# Substitutions in a minibinder against a Pseudomonas HEPN AbiU2-like domain-containing protein

The target was a HEPN AbiU2-like domain-containing protein from Pseudomonas.

Target sequence: MNVLNEMTGMTIRHLQLLEGSVAQFFVLTEQAEQGMGEEKGNALLAKAKRDTFGTTVKRLVAVKSLPEVISARFEALVKERNWLVHNSLDDNRKATADEGRFEVFILRLEAIVDEVKALMKEISVRAESFALSRGVLPEDIEAKTAETLKEWRS

Starting binder: MSEEEREELREAEEAIRRAEEIVREEFAKMEEEARRSGGGSSWLAWIFALALLLKLQWRLLWRFGRRRDIRRRRRR

Backbone model:
């Protein structure tokens, strides 16, 4: 049975989505320049995505673009991601042999997934506010969002 | 993790990849129109595209993780 391995893999994939989103958010809020076109924007995104999650979070905290409470949550999640990458294999083996450790391990993975989802929402809401402050119309975002989501409702 | 939860993450990941493609296509279209119009600013188009992508990524991930059972029941 590979339940713990599957859940670990799913947790890592959630973290990878957030890592990409945080890099996108940093480029949007800190590196976008008036007059910038697609080529330069894509180059900035590619460069930002080469950084580790920890590095990107440090850059984001350093520019103080997020409330301190949110920054602390990102920093804590970096530590959980490091635990997952470096230490979870040993904890996974122990959890297989011990029902109590199994529950603790599962709960920790679920907490990481929940936090990823919550932080994805936080930065998405802030990215939208940034776009609105720059002249993007809210109805344009909502219309395109609804149009795209229809593809996944049918 | 149940088989249904595994399937839902795959569906969310596919939806997010598709959303990335749609946003890229929309941005390229807006960029071409700005270029043809004599150099309107593509900066706002890029900001719109990236904000839209971030919103779609959140909405798709949250939707599959929170409302899966409701949607599956409705689709049956």

Every structure and outcome here came from a model's prediction, and none from an experiment.

## L54Y

The L54Y variant's affinity was estimated to be far lower than that of the starting design, our first template. Leu54, in the binder's second helix, had nestled against target Ser21, Gln24, Phe25 and Ala127. With tyrosine, the model could not place the binder reliably. I infer that this pocket had too little room for a ring and its hydroxyl.

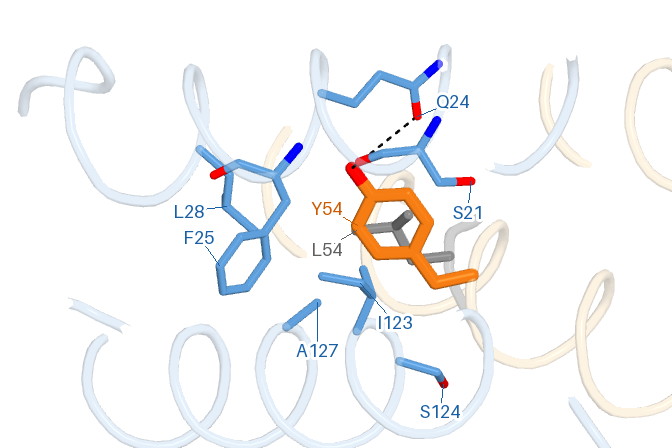
L54Y near target Ser21, Gln24, Phe25 and Ala127, with the old side chain gray, the new one orange and the target's residues blue. In every panel, a dashed line is a polar contact in that particular model; only those that persist from model to model count as bonds in the text.

## K55M

Introducing K55M, next door, decreased the predicted affinity. Lys55 had lain along target Glu128, Ile141 and Thr145, forming a salt bridge with Glu128. Methionine still touched Glu128 and Ile141, but could not pair with an acid. The positive charge probably mattered, although the backbone hydrogen bonds to target Ser124 also disappeared.

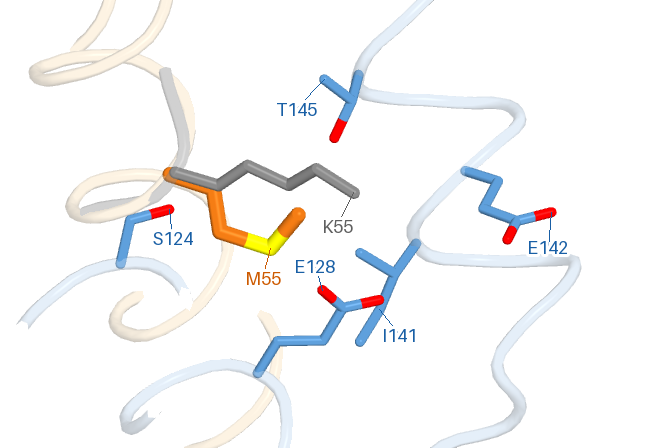
K55M beside target Glu128, Ile141, Glu142 and Thr145.

## I16V/L53Y

The modelled interface for I16V/L53Y was far worse than the template's. In the first helix, shortening Ile16 nearly removed its contact with target Leu17. In the second, Tyr53 pressed against target Gln24, which leucine had only grazed, while binder Leu54 lost its contact with Gln24. Either a gap or crowding could have been responsible; the pair cannot tell us which.

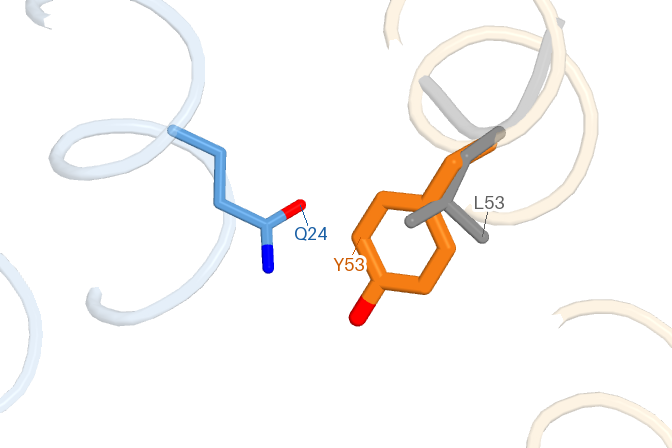
L53Y beside target Gln24.

## G65Q

Carrying G65Q, the binder formed a predicted interaction that roughly matched the template's. Gly65, farther along the second helix, had hardly reached target Lys117, whereas glutamine leaned on it and made a hydrogen bond. A bond to a flexible lysine may do little more than replace one to water. We stayed with the starting design.

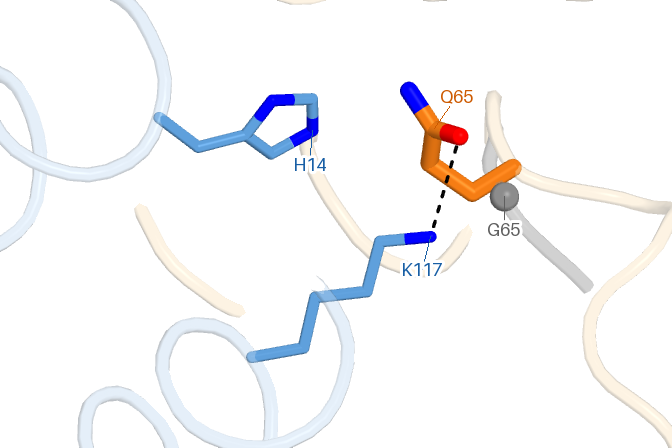
G65Q near target His14 and Lys117.

## L52I

Here's my read on the L52I prediction: probably a loss in affinity. Both side chains rested on target Lys144, so the local contact does not explain it. Elsewhere, the salt bridge from binder Arg18 to target Glu151 was lost. Isoleucine branches close to the backbone and suits a helix less well, which may have shifted the fit.

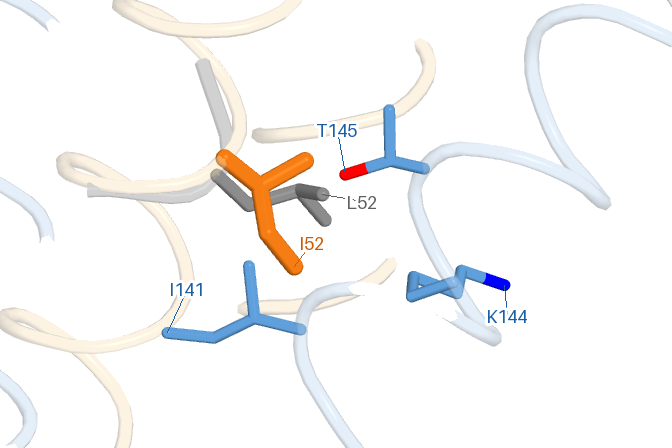
L52I beside target Ile141, Lys144 and Thr145.

## Q57K

After Q57K, the predicted affinity was higher. In the middle of the second helix, lysine hydrogen-bonded to target Ser21 and Gln24, just as glutamine had. Nearby, binder Lys55 gained a salt bridge to target Glu142, and binder Leu54 and Trp58 picked up contacts with target Ser124 and Val125, respectively. A longer, charged donor may have let the helix sit better. This variant became the template.

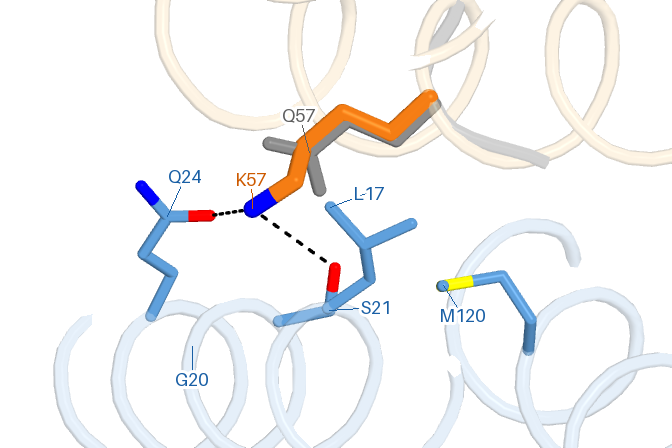
Q57K among target Leu17, Ser21, Gln24 and Met120.

## A15I

The A15I variant's affinity was estimated to be lower than the new template's. Alanine in the first helix had already touched target Trp152, and isoleucine found no additional partner. Meanwhile, binder Leu54 slipped away from target Ser124 and Ala127. I suspect the extra bulk nudged the helices out of position.

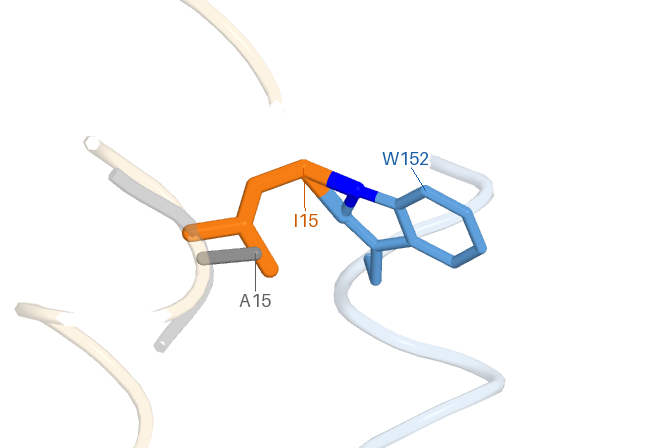
A15I against target Trp152.

## R75M

Introducing R75M left the predicted affinity essentially unchanged. Near the binder's C-terminus, neither arginine nor methionine made lasting contact with the target, so there was presumably little to gain or lose. The template kept its arginine.

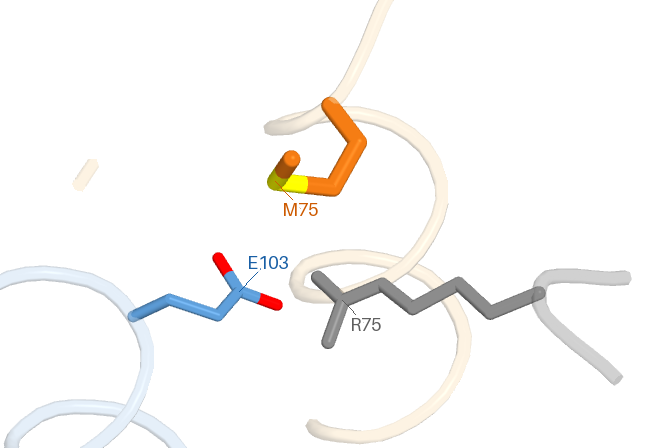
R75M and target Glu103, with the old binder overlaid on the new pose.

## F48Y

The modelled interface for F48Y was about as good as the template's. Early in the second helix, either ring lay against target Val136, Asp140 and Ile141. The added hydroxyl seemed to be accommodated without finding a partner, and phenylalanine stayed.

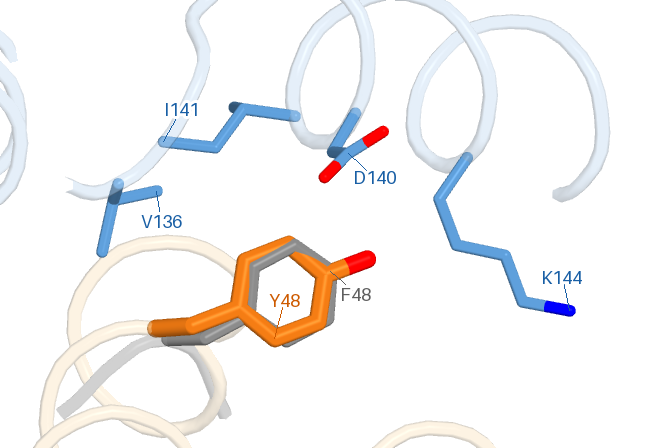
F48Y beside target Val136, Asp140 and Ile141.

## L60S

Carrying L60S, the binder was predicted to interact about as strongly as the template. Leu60 had covered target Leu149 and Trp152, while serine reached only Trp152. You might expect a penalty, but binder Leu56 gained contact with Trp152 and perhaps compensated. The substitution was not kept.

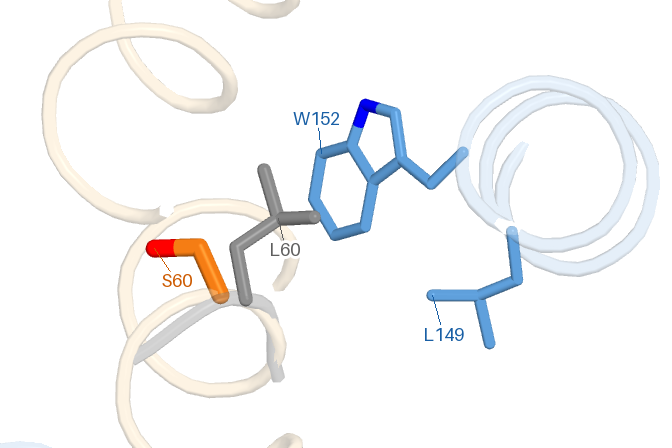
L60S beside target Leu149 and Trp152.

## W43Q

My read on the W43Q prediction: probably a gain in affinity. Trp43, in the loop between the binder's helices, had spread across target Glu33, Gln34, Met36 and Arg134. Gln43 gave up that packing and formed a backbone-to-backbone hydrogen bond with target Gly35. Close approaches between like charges also vanished, including binder Glu31 with target Glu38. Removing the bulky ring may have let the two loops settle together. The template now carried W43Q/Q57K.

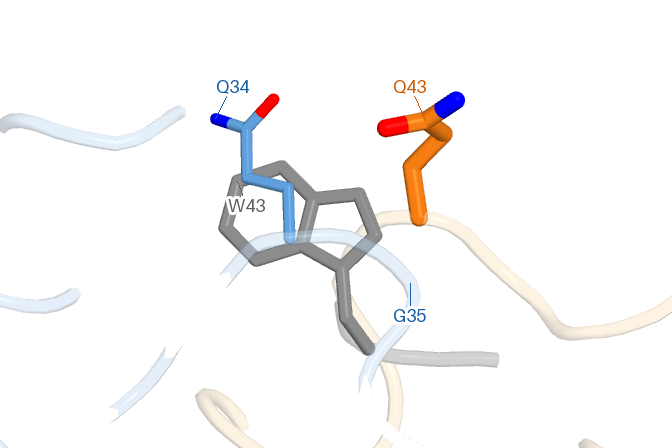
W43Q near target Gln34 and Gly35, with the old binder overlaid on the new pose.

## F48Y with Gln43 in place

After F48Y on this template, the predicted affinity was again about the same. Tyrosine preserved the contacts with target Val136, Asp140 and Ile141, although binder Ile47 drifted from target Arg134. The ring, common to both residues, appeared to do the work, and Phe48 remained.

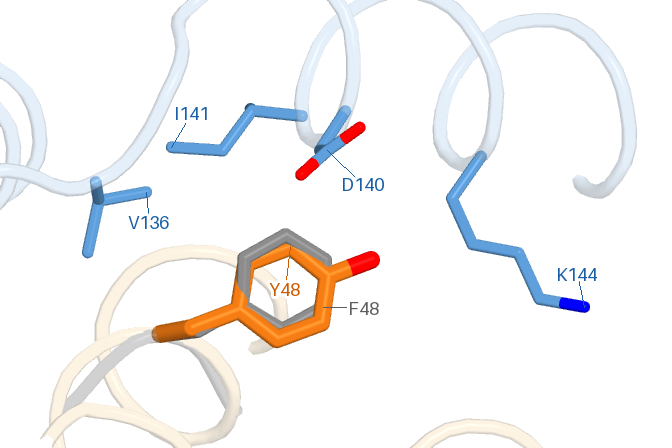
F48Y on the Gln43 template, near target Val136, Asp140 and Ile141.

## R75V

The R75V variant's affinity was estimated to be close to the template's. In this template, binder Arg75 had formed a salt bridge with target Glu103, while valine had no consistent partner. As with methionine earlier, the charge seemed dispensable, perhaps because this end of the binder was mobile. The template was unchanged.

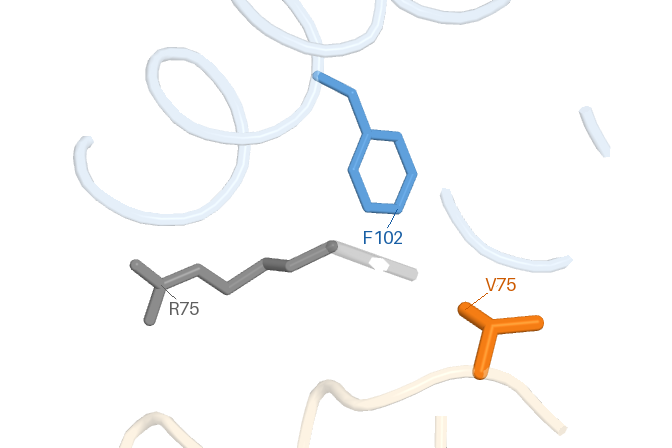
R75V and target Phe102, with the old binder overlaid on the new pose.

## F27T/R74Y

Introducing F27T/R74Y decreased the predicted affinity. Phe27, in the first helix, had touched target Gly37 and Glu38; threonine kept only Glu38. Near the C-terminus, Tyr74 reached target Val3 and Phe102, where arginine had held nothing. However, binder Gln43 lost its backbone bond to target Gly35. A disturbed loop could explain the decline, but we cannot assign it to either substitution.

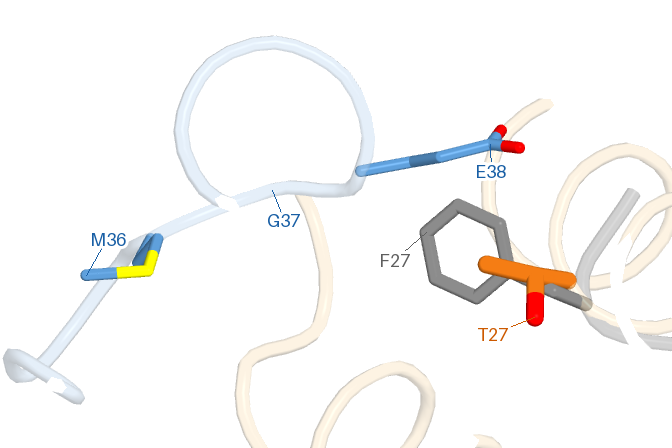
F27T beside target Met36, Gly37 and Glu38.

## R76K

The modelled interface for R76K was comparable to the template's. This exchanged one positive side chain for another at the binder's last residue, and neither engaged the target consistently. Arginine was retained.

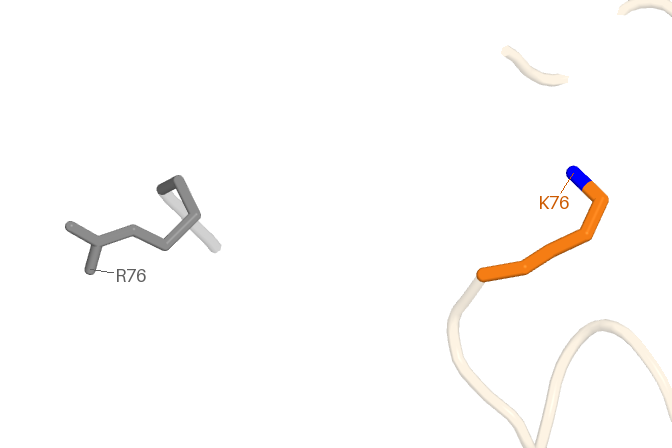
R76K, with the old binder overlaid on the new pose and no target residue near enough to draw.

## R18K/R24E

Carrying R18K/R24E, the binder formed a weaker predicted interaction than the template. Both positions lay in the first helix. Lys18 still touched target Trp152 but lost arginine's salt bridge to Glu151. Arg24 had only brushed target Glu38, and glutamate made no lasting contact. The missing bridge is a plausible cause, though reversing a charge near an acidic residue may also have hurt.

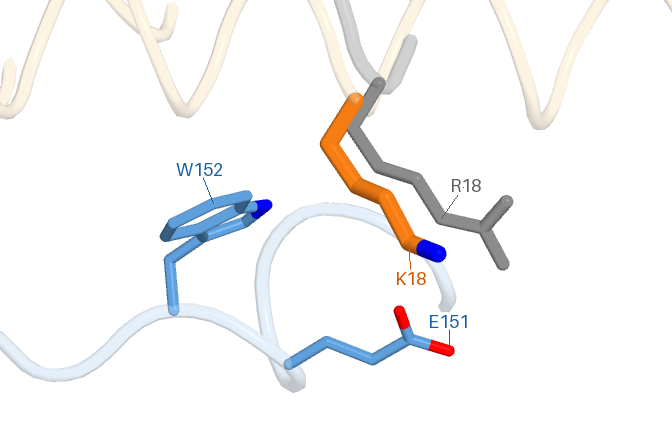
R18K beside target Glu151 and Trp152.

## I47V/L61Y

Here's how I read the I47V/L61Y prediction: probably a gain in affinity. At the start of the second helix, valine kept isoleucine's contacts with target Leu28, Ala131 and Arg134, releasing Gln34. Farther along, Leu61 had touched target Lys117 and Met120. Tyrosine kept those, added His14, Leu17 and Val116, and hydrogen-bonded to His14.

A ring with a polar tip plausibly suited that mixed pocket, but neither substitution was tested alone. Both were carried into the template.

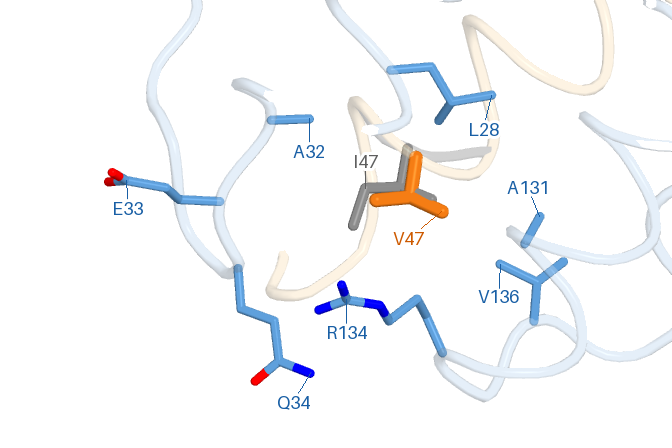
I47V among target Leu28, Gln34, Ala131 and Arg134.

## G40N/Q43Y

After G40N/Q43Y, the predicted affinity was lower. In the binder's loop, Asn40 just skimmed target Gln34 and Gly35, where glycine had made no regular contact. Tyr43 lay across target Ala32, Glu33, Gln34 and Arg134, but lost the backbone bond to Gly35. That echoed the earlier tryptophan and suggests that a large ring fitted poorly here, although losing glycine's flexibility could also have contributed.

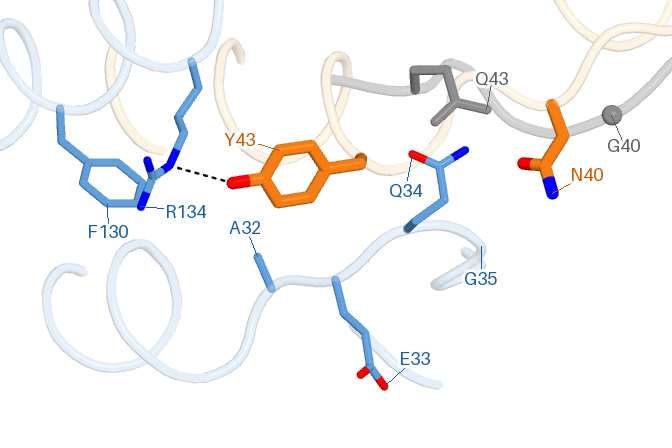
Q43Y and G40N near target Glu33, Gln34, Gly35 and Arg134, with the old binder overlaid on the new pose.

## L9F/L50M

The L9F/L50M variant's affinity was estimated to be lower than the template's. In the first helix, Phe9 kept leucine's contacts with target Met10, Arg13 and His14 and added Leu17, which binder Glu13 no longer touched. In the second, Met50 kept target Leu28 but traded Val27 and Leu45 for Gln24. Giving up hydrophobic partners may have been costly, but the two effects were not separated.

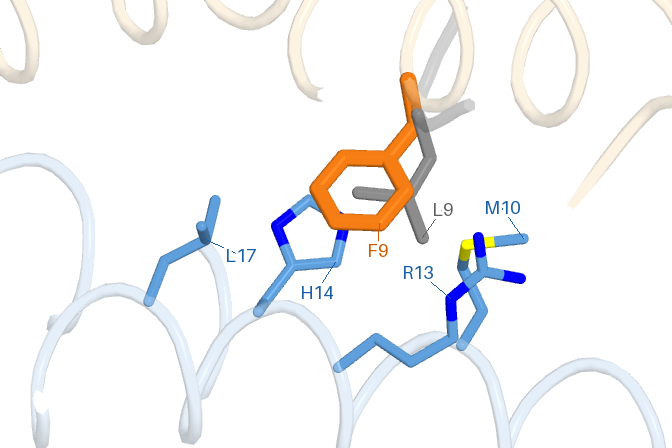
L9F beside target Met10, Arg13, His14 and Leu17.

## The resulting design

The best design overall carried W43Q/I47V/Q57K/L61Y. It had a confidently modelled interface and was predicted to bind far better than the starting design.

Final binder: MSEEEREELREAEEAIRRAEEIVREEFAKMEEEARRSGGGSSQLAWVFALALLLKLKWRLYWRFGRRRDIRRRRRR

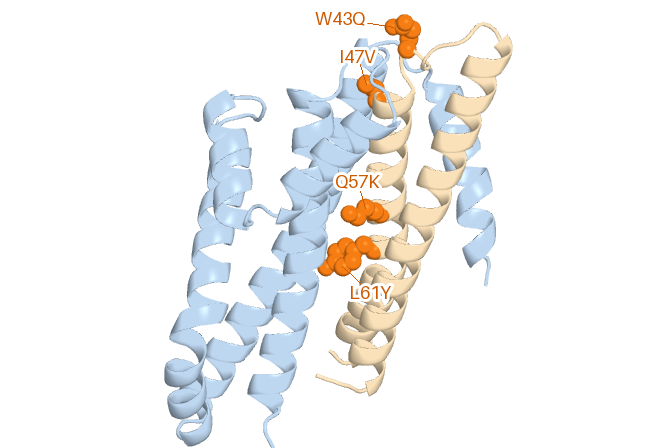
The final complex, with the target pale blue, the binder pale orange and the side chains that differ from the start as orange spheres.

## What this target wants from a binder

The predictions favor a second helix with closely fitted hydrophobic side chains: leucine at binder position 54 against target Phe25 and Ala127, leucine at 52, and either phenylalanine or tyrosine at 48. They favor lysine at 55 for target Glu128 and Glu142, and at 57 for target Ser21 and Gln24. Tyr61, reaching target His14, was favored together with Val47. Binder Trp46 and Trp58 also made broad contacts, but were never varied.

In the binder's loop, the predictions favor glutamine over a large ring at 43, with the backbone free to meet target Gly35. In the first helix, they favor a small residue at 15 against target Trp152 and, less certainly, arginine at 18 for target Glu151.

They argue against tyrosine at 54, losing the charge at 55, and isoleucine at 15 or 52. I16V/L53Y, F27T/R74Y and L9F/L50M were disfavored as pairs. The substitutions tried at binder positions 60, 65, 75 and 76 made little predicted difference. Throughout, extra contacts alone were a poor guide, so check what a substitution does to the rest of the interface.